# A nanobody against a DUF4258 protein, change by change

The target is a bacterial DUF4258 domain-containing protein, or possibly one domain of it: MLDVVFIWNEEPGGNVEHIADNNLYPEDIECAYETALRFGISRSSGRQIFYGQAGDDSEILVVYEELDATTWYVVTAYRVGEEG

The starting binder is a 126-residue nanobody: QVQLVESGGGLVQAGGSLRLSCAASGRTSNINAMGWFRQAPGKEREIVGAIARVRGPTYYADSVRGRVTISRDYAQNTVYLQMNSLKPEDTAVYYCAAGNYVEFTPSGLRVEYDYWGQGTQVTVSS

Co-folded model of the target and the binder:
Amino acid sequence: MLDVVFIWNEEPGGNVEHIADNNLYPEDIECAYETALRFGISRSSGRQIFYGQAGDDSEILVVYEELDATTWYVVTAYRVGEEG
Amino acid sequence: QVQLVESGGGLVQAGGSLRLSCAASGRTSNINAMGWFRQAPGKEREIVGAIARVRGPTYYADSVRGRVTISRDYAQNTVYLQMNSLKPEDTAVYYCAAGNYVEFTPSGLRVEYDYWGQGTQVTVSS
């Protein structure tokens, strides 16, 4: 079993700030990964995606890039069906 | 934009063993699961088993459970099917397949298979 480490950039313009615009935080992404059952490819960007549950049990979609097999960078994330 | 090439097929006596290989090339970052299928003459293609890229269970069909093992080599983008205790009814063309979408279920893996190899013949003589 391979553990995955998420890379978080907390500087302005980084991915922490970006997902915060959707009211999501690193702990939501890591929680969602622990329960993720569906993996696929985004139709719009061709990037890897997974679905999981955030801390409030809402389903989220996470778009990520693999820097290597166990080191992932979150590009964006948002709640499925609730984005306005 | 993914190519799959099977190898390792051939003629083997009943009770013997055979290892099939499936090498993937192209946009392999799009592959989230790979599976092995087989089709005997006059029969429908059936799943043998499947393995996901990231964590999750390996799936095996009941007809082969206990006699086959799927493994992978991350460095070579290669998946293997080790078959033991082969029977004449295992005679078939074996296909490798790969998909972008995978869902883990209590019964195994649900995969949408987008890419298929051309197949390799396995013949088990009695």
């Amino acid at each position: 079993m391979l553990d995955v480490v998420f890379i978080w950039n907390e500087e302005p313009g980084g991915n922490v700030e970006h997902i915060a615009d959707n009211n999501l935080y690193p702990e939501d992404i890591e929680c969602a990964y622990e329960t993720a059952l569906r993996f696929g490819i985004s139709r719009s960007s061709g990037r890897q995606i997974f679905y999981g549950q955030a801390g409030d049990d809402s389903e989220i979609l996470v778009v990520y890039e693999e820097l290597d097999a166990t080191t992932w960078y979150v590009v964006t994330a948002y709640r499925v069906g609730e984005e306005g | 934009q993914v190519q799959l090439v099977e190898s390792g097929g051939g003629l083997v006596q009943a009770g013997g063993s055979l290892r099939l290989s499936c090498a993937a090339s192209g946009r392999t970052s799009n592959i989230n699961a790979m599976g092995w299928f087989r089709q005997a003459p006059g029969k429908e293609r059936e799943i043998v088993g499947a393995i996901a890229r990231v964590r999750g269970p390996t799936y095996y069909a009941d007809s082969v459970r206990g006699r086959v093992t799927i493994s992978r080599d991350y460095a070579q983008n290669t998946v293997y099917l080790q078959m033991n205790s082969l029977k004449p009814e295992d005679t078939a063309v074996y296909y490798c397949a790969a998909g972008n979408y995978v869902e883990f279920t209590p019964s195994g893996l649900r995969v949408e298979y987008d890419y298929w190899g051309q197949g390799t013949q396995v013949t088990v003589s009695s």

The site centres on the target's stretch from Leu37 to Ile41, mostly a strand, along with neighbouring strands and the helical Tyr33. The nanobody's CDR3 loop runs along that stretch, with CDR1 and CDR2 gathered nearby. Residues are numbered sequentially along each chain, without an antibody numbering scheme.

All structures and outcomes here are computed, so real binding may differ. Each mutant is compared with the parent, the best design up to that point.

## 1. F104L

In CDR3, Phe104 shares a backbone hydrogen bond with the target's Leu37 and rests against both Leu37 and Phe39. Should we worry that F104L will spoil binding?

Yes, binding is predicted to worsen. Leucine keeps the bond and the Leu37 contact but no longer touches the target's Phe39, probably because it lacks the ring's reach.

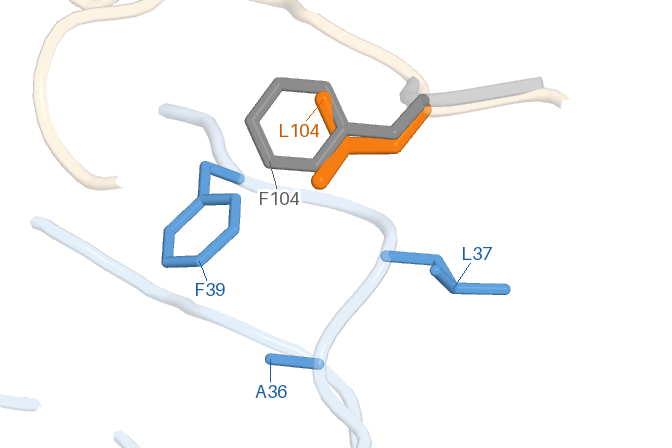
F104L beside the target's Ala36, Leu37 and Phe39, with the old side chain gray, the new one orange and target residues blue. Each close-up shows one of several predicted models, with close polar atoms joined by dashes; only those that persist from model to model count as bonds in the text.

## 2. R55L

Arg55, in CDR2, lies against the target's Tyr33 and hydrogen-bonds to the backbone of Tyr33 and Ala36. Does R55L strengthen, weaken or preserve binding?

It weakens it greatly, by this estimate, and the nanobody can no longer be placed reliably. Leucine's side chain cannot donate hydrogen bonds, which may explain the loss.

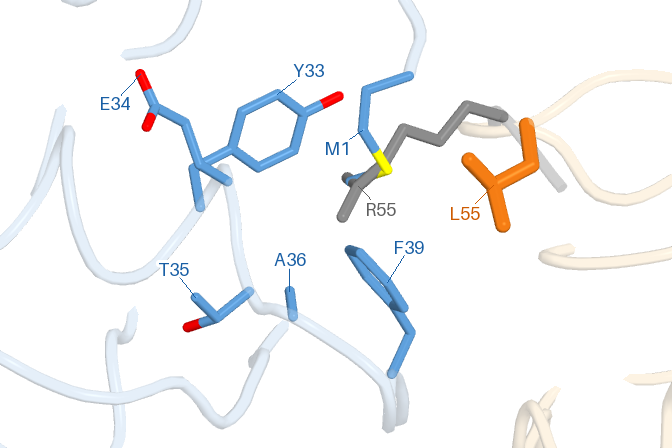
R55L near the target's Tyr33, Glu34 and Ala36.

## 3. R55Y

Would R55Y, which puts a ring and a hydroxyl where arginine meets the target's Tyr33 and Ala36, loosen the binder's hold?

Yes, the predicted hold loosens, though less than with leucine, and the pose is uncertain. One hydroxyl on a rigid ring is presumably a poor substitute for arginine's flexible chain and several donors.

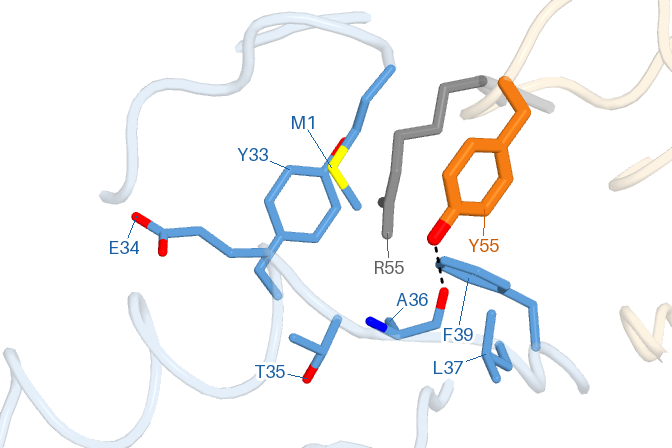
R55Y among the target's Tyr33, Ala36 and Leu37.

## 4. V102F

CDR3's Val102 pairs its backbone with the target's Phe39 and touches that residue too. Would V102F be a step backward?

No, the prediction is more like standing still, and the parent stays. Phenylalanine keeps both interactions but finds no new partner, so the extra bulk seems to add little.

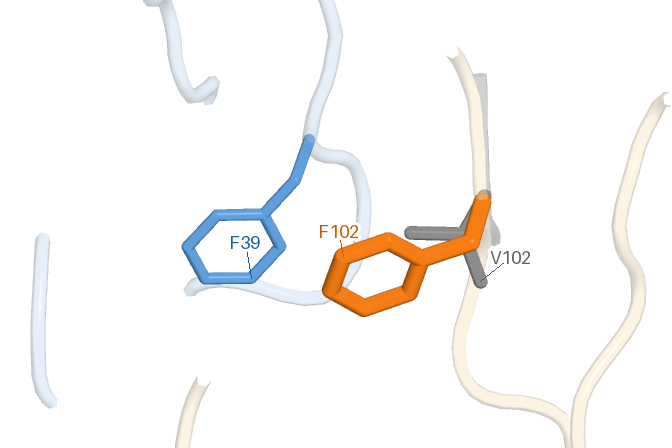
V102F next to the target's Phe39.

## 5. E103Q

Glu103, also in CDR3, sits against the target's Arg38. How does E103Q affect the bound state?

The modelled bound state is destabilised. Glutamine still touches Arg38 and is nearly the same shape, so the likely loss is the attraction between opposite charges, although the parent shows no salt bridge here.

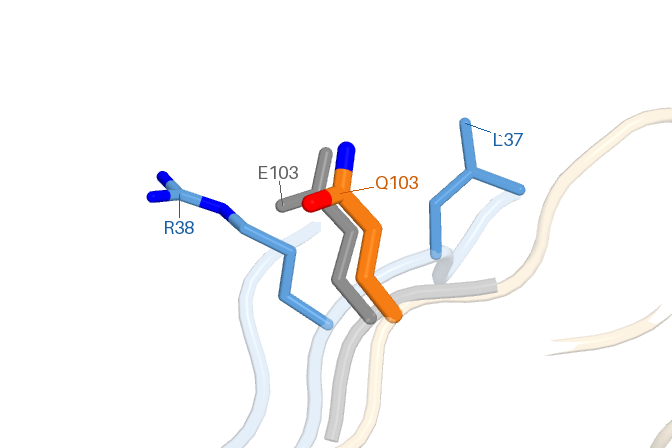
E103Q with the target's Leu37 and Arg38.

## 6. Y101L

The binder's Tyr101, in CDR3, also leans on the target's Arg38. True or false: Y101L costs some binding.

True, and the predicted loss is large, with no dependable pose remaining. A branched hydrocarbon may sit poorly on a surface where a flat ring lay.

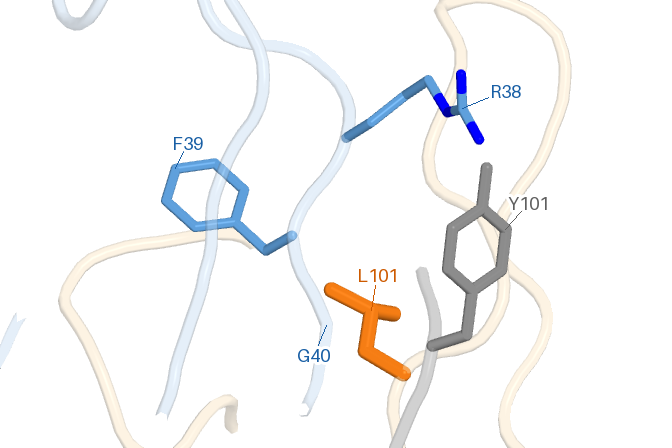
Y101L by the target's Arg38, Phe39 and Gly40.

## 7. R55V

R55V puts a short side chain in place of the arginine that bonds to the target's Tyr33 and Ala36 backbone. Is that cause for concern?

Yes, predicted binding is far worse, and the binding position is unclear. All three replacements at this position are consistent with a need for arginine's reach and hydrogen bonding.

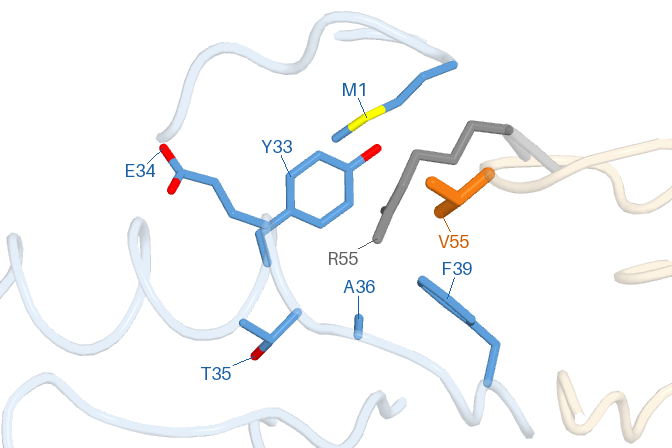
R55V near the target's Tyr33, Ala36 and Phe39.

## 8. Y101Q

Y101Q swaps the ring resting on the target's Arg38 for an amide. Is binding likely to be stronger, weaker or preserved?

Preserved, by this estimate, so the parent is kept. Glutamine leaves Arg38, touches the target's Gly40 and hydrogen-bonds to the backbone of its Ile41, while the binder's Val102 stops packing against the target's Phe39. The new bond, which leucine's side chain could not make, may offset the losses.

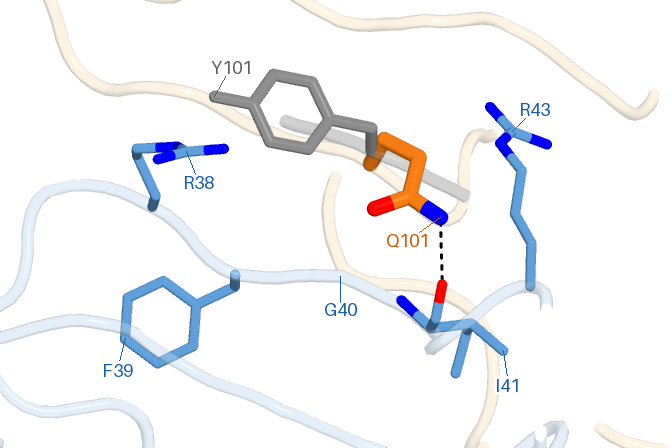
Y101Q with the target's Arg38, Gly40 and Ile41.

## 9. Y101I

Would you expect a looser hold from Y101I, with isoleucine replacing the tyrosine against the target's Arg38?

Yes, the computed hold is much looser, and no convincing pose emerges. Like leucine, isoleucine offers neither a flat face nor a polar tip, so greasiness alone seems insufficient here.

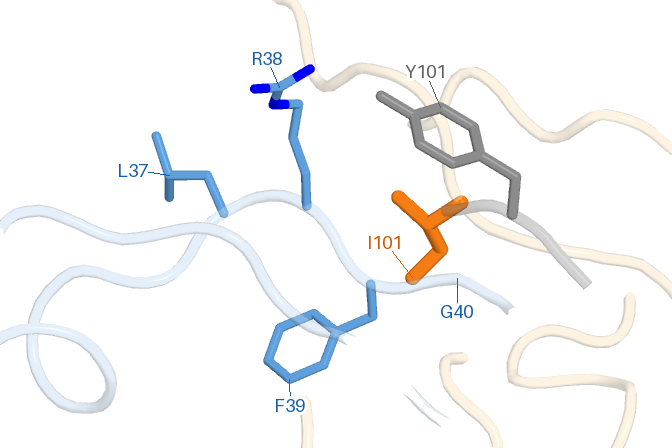
Y101I laid onto the parent's pose, beside the target's Arg38, Phe39 and Gly40.

## 10. V102A

V102A trims the side chain that touches the target's Phe39. Does it set the binder back?

Yes, predicted binding worsens and the pose becomes doubtful. Since valine and phenylalanine both serve, alanine is probably too small to pack well, and it also has less preference for a strand-like backbone.

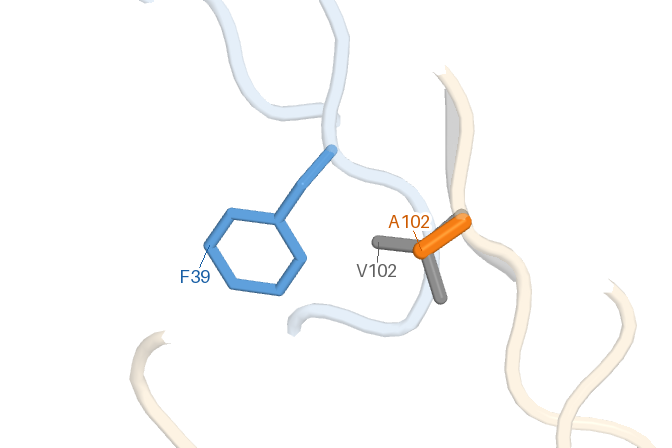
V102A next to the target's Phe39.

## 11. R53M

Arg53, in CDR2, forms a salt bridge with the target's Glu66. What does R53M do to the bound state?

It destabilises it in the prediction, leaving the nanobody's placement unresolved. Methionine is long and flexible but uncharged, which points to the salt bridge as the missing piece.

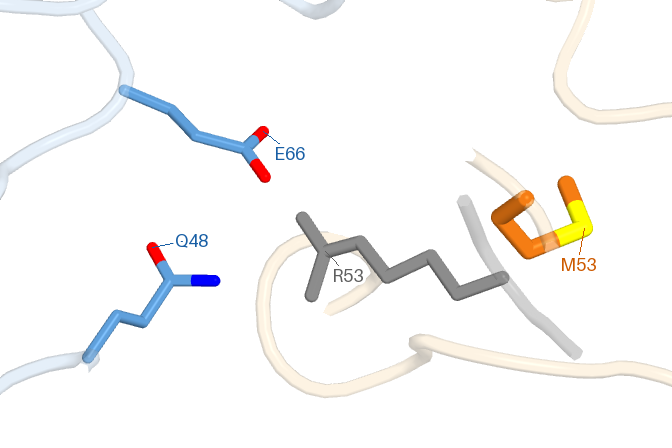
R53M with the target's Gln48 and Glu66.

## 12. N32F

CDR1's Asn32 hydrogen-bonds to the target's Gln48. True or false: N32F gives up binding.

False; it is predicted to gain binding, and this mutant becomes the parent. The side-chain hydrogen bond goes, but the ring packs against the target's Phe39, Gly40, Ile41 and Gln48. The binder's Asn100 also gains a backbone hydrogen bond with the target's Ile41. Glycine has no side chain, so the ring plausibly fills open space beside the strand.

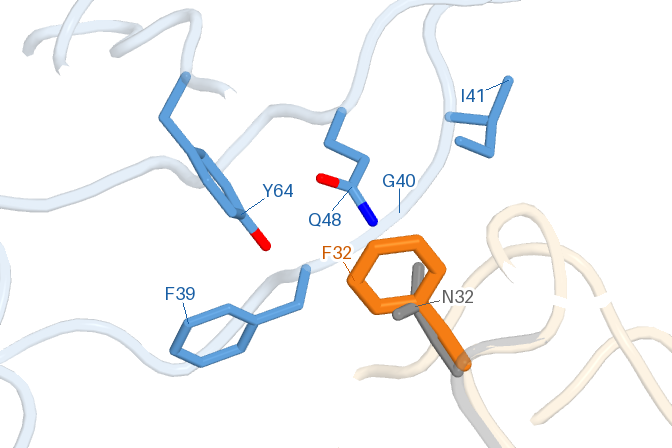
N32F among the target's Phe39, Gly40, Ile41 and Gln48.

## 13. N100I

In the N32F parent, CDR3's Asn100 pairs its backbone with the target's Ile41. Should N100I make us nervous?

Yes, binding is expected to worsen. The backbone bond survives, but the binder's Val102 loses its packing on the target's Phe39. Isoleucine branches close to the backbone and may nudge the loop out of position.

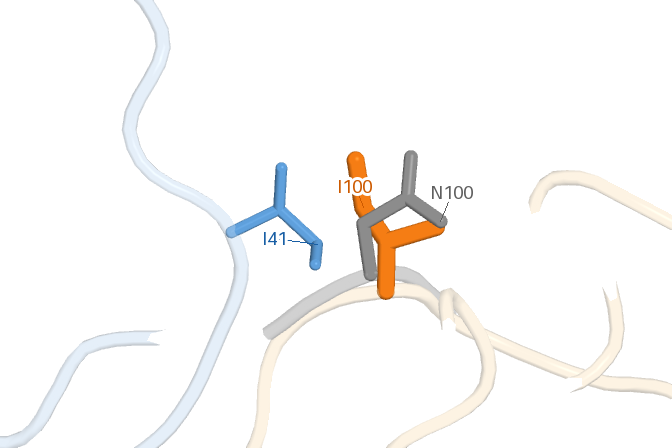
N100I beside the target's Ile41.

## 14. F104W

F104W enlarges the ring that lies against the target's Leu37 and Phe39. Is the best estimate stronger, weaker or unchanged binding?

Much weaker, by this estimate, with no trustworthy pose. Leucine appeared too short and tryptophan may be too bulky, suggesting a spot that closely fits phenylalanine.

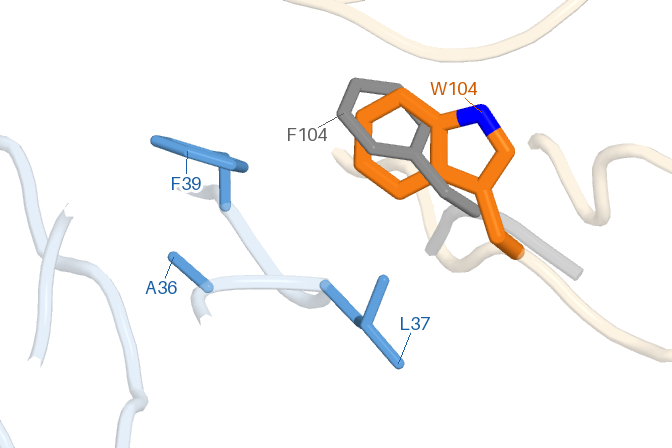
F104W by the target's Ala36, Leu37 and Phe39.

## 15. V54F

Val54, in CDR2, nestles against the target's Phe39 and Trp72. Would V54F loosen the grip?

Yes, the predicted grip loosens. Phenylalanine keeps both contacts, and adds packing and a backbone hydrogen bond with the target's Leu2. These contacts do not explain the decline, but they show that touching more is no guarantee of a better design.

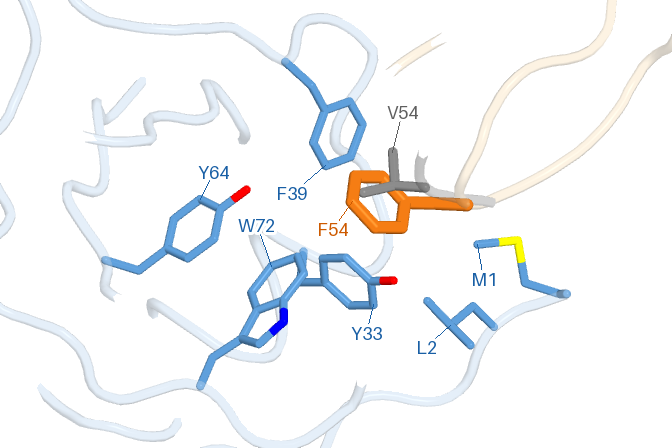
V54F with the target's Leu2, Phe39 and Trp72.

## 16. Y101F

Y101F removes only the hydroxyl from the ring resting on the target's Arg38. Is that a step backward?

No, it is a large predicted step forward, and N32F/Y101F becomes the parent. The ring now covers the target's Arg38, Phe39, Gly40 and Tyr51. The binder's Val54 picks up the target's Tyr33, while Arg55 loses a hydrogen bond it had been making to the target's Glu34 backbone. Without a hydroxyl to accommodate, the ring can probably settle closer against the strand.

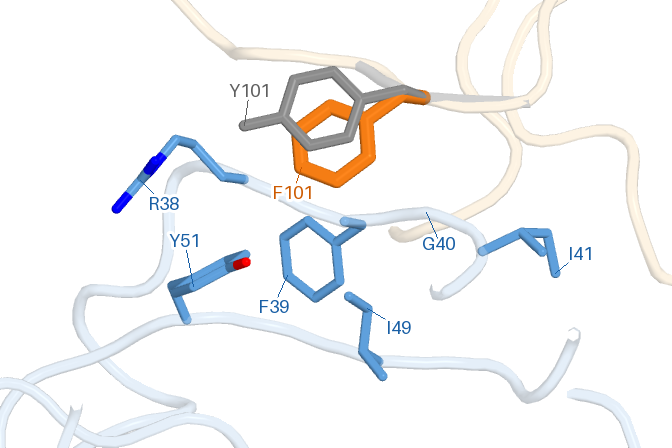
Y101F among the target's Arg38, Phe39, Gly40 and Tyr51.

## 17. F104L

In this parent, Phe104 still touches the target's Leu37 and Phe39. How does F104L affect the bound state now?

The computed bound state is destabilised again. Leucine holds on to the target's Leu37, backbone bond included, but misses Phe39. Better packing elsewhere apparently does not make this ring dispensable.

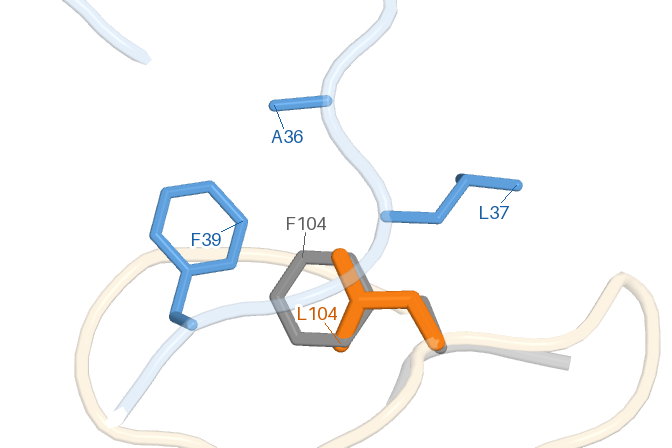
F104L beside the target's Ala36, Leu37 and Phe39.

## 18. F101L

The binder's Phe101 spans the target's Arg38, Phe39, Gly40 and Tyr51. True or false: F101L sacrifices binding.

True, a great deal of predicted binding is lost. Leucine only grazes Arg38, Phe39 and Gly40. CDR1 loses contacts too: Ser29 and Phe32 with the target's Gln48, and Asn30 with its Ile41. The binder's Asn100 gains hydrogen bonds to the target's Arg43 and Ile41 backbone, but these do not compensate. The ring seems to help seat the wider interface.

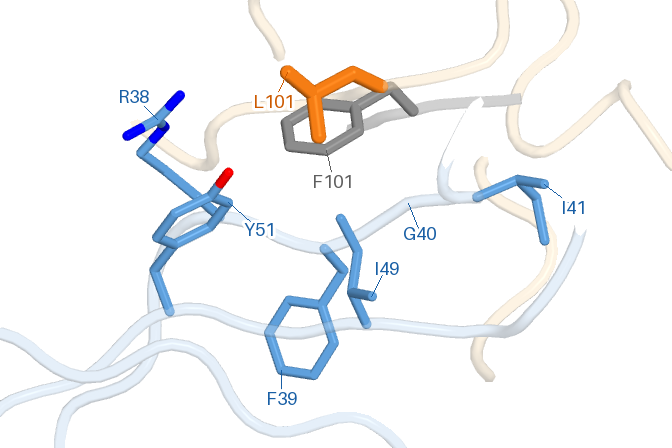
F101L with the target's Arg38, Phe39, Gly40 and Tyr51.

## 19. N100F

The binder's Asn100 now both touches the target's Ile41 and pairs with its backbone. Need we worry about N100F?

No, it seems to leave predicted binding alone, and the parent stays. Both interactions persist, the binder's Phe101 reaches the target's Ile49, and Arg55 regains its bond to the target's Glu34 backbone, all without a clear benefit. Unlike isoleucine, phenylalanine does not branch next to the backbone, which may be why it is tolerated.

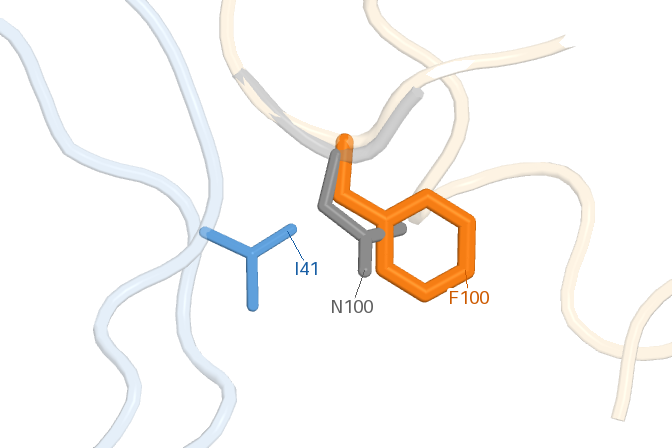
N100F beside the target's Ile41.

## What this target wants

The best design is N32F/Y101F, predicted to bind far better than the start and with a confidently modelled interface: QVQLVESGGGLVQAGGSLRLSCAASGRTSNIFAMGWFRQAPGKEREIVGAIARVRGPTYYADSVRGRVTISRDYAQNTVYLQMNSLKPEDTAVYYCAAGNFVEFTPSGLRVEYDYWGQGTQVTVSS

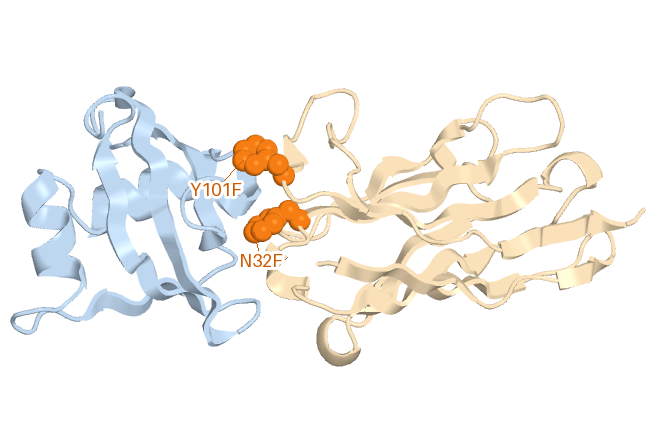
The final complex, with the target pale blue, the binder pale orange and the side chains that differ from the start as orange spheres.

The predictions favor a CDR3 whose backbone pairs with the target's Ile41, Phe39 and Leu37 through binder positions 100, 102 and 104. Around that pairing they favor three phenylalanines: at 32 and 101, both reaching the target's Phe39 and Gly40, and at 104, against its Leu37 and Phe39. Position 102 needs more than alanine, with valine sufficient, and 100 accepts asparagine or phenylalanine.

The predictions also favor keeping the binder's Arg53 for the target's Glu66, Arg55 for the backbone of its Tyr33 and Ala36, and Glu103 beside its Arg38. Valine suits position 54, against the target's Tyr33, Phe39 and Trp72.

They argue against neutral replacements for those charged residues, leucine or isoleucine at 101, isoleucine at 100, phenylalanine at 54, and either leucine or tryptophan at 104. In these models, added hydrophobic surface helps where a ring of the right size can settle against the target's strand.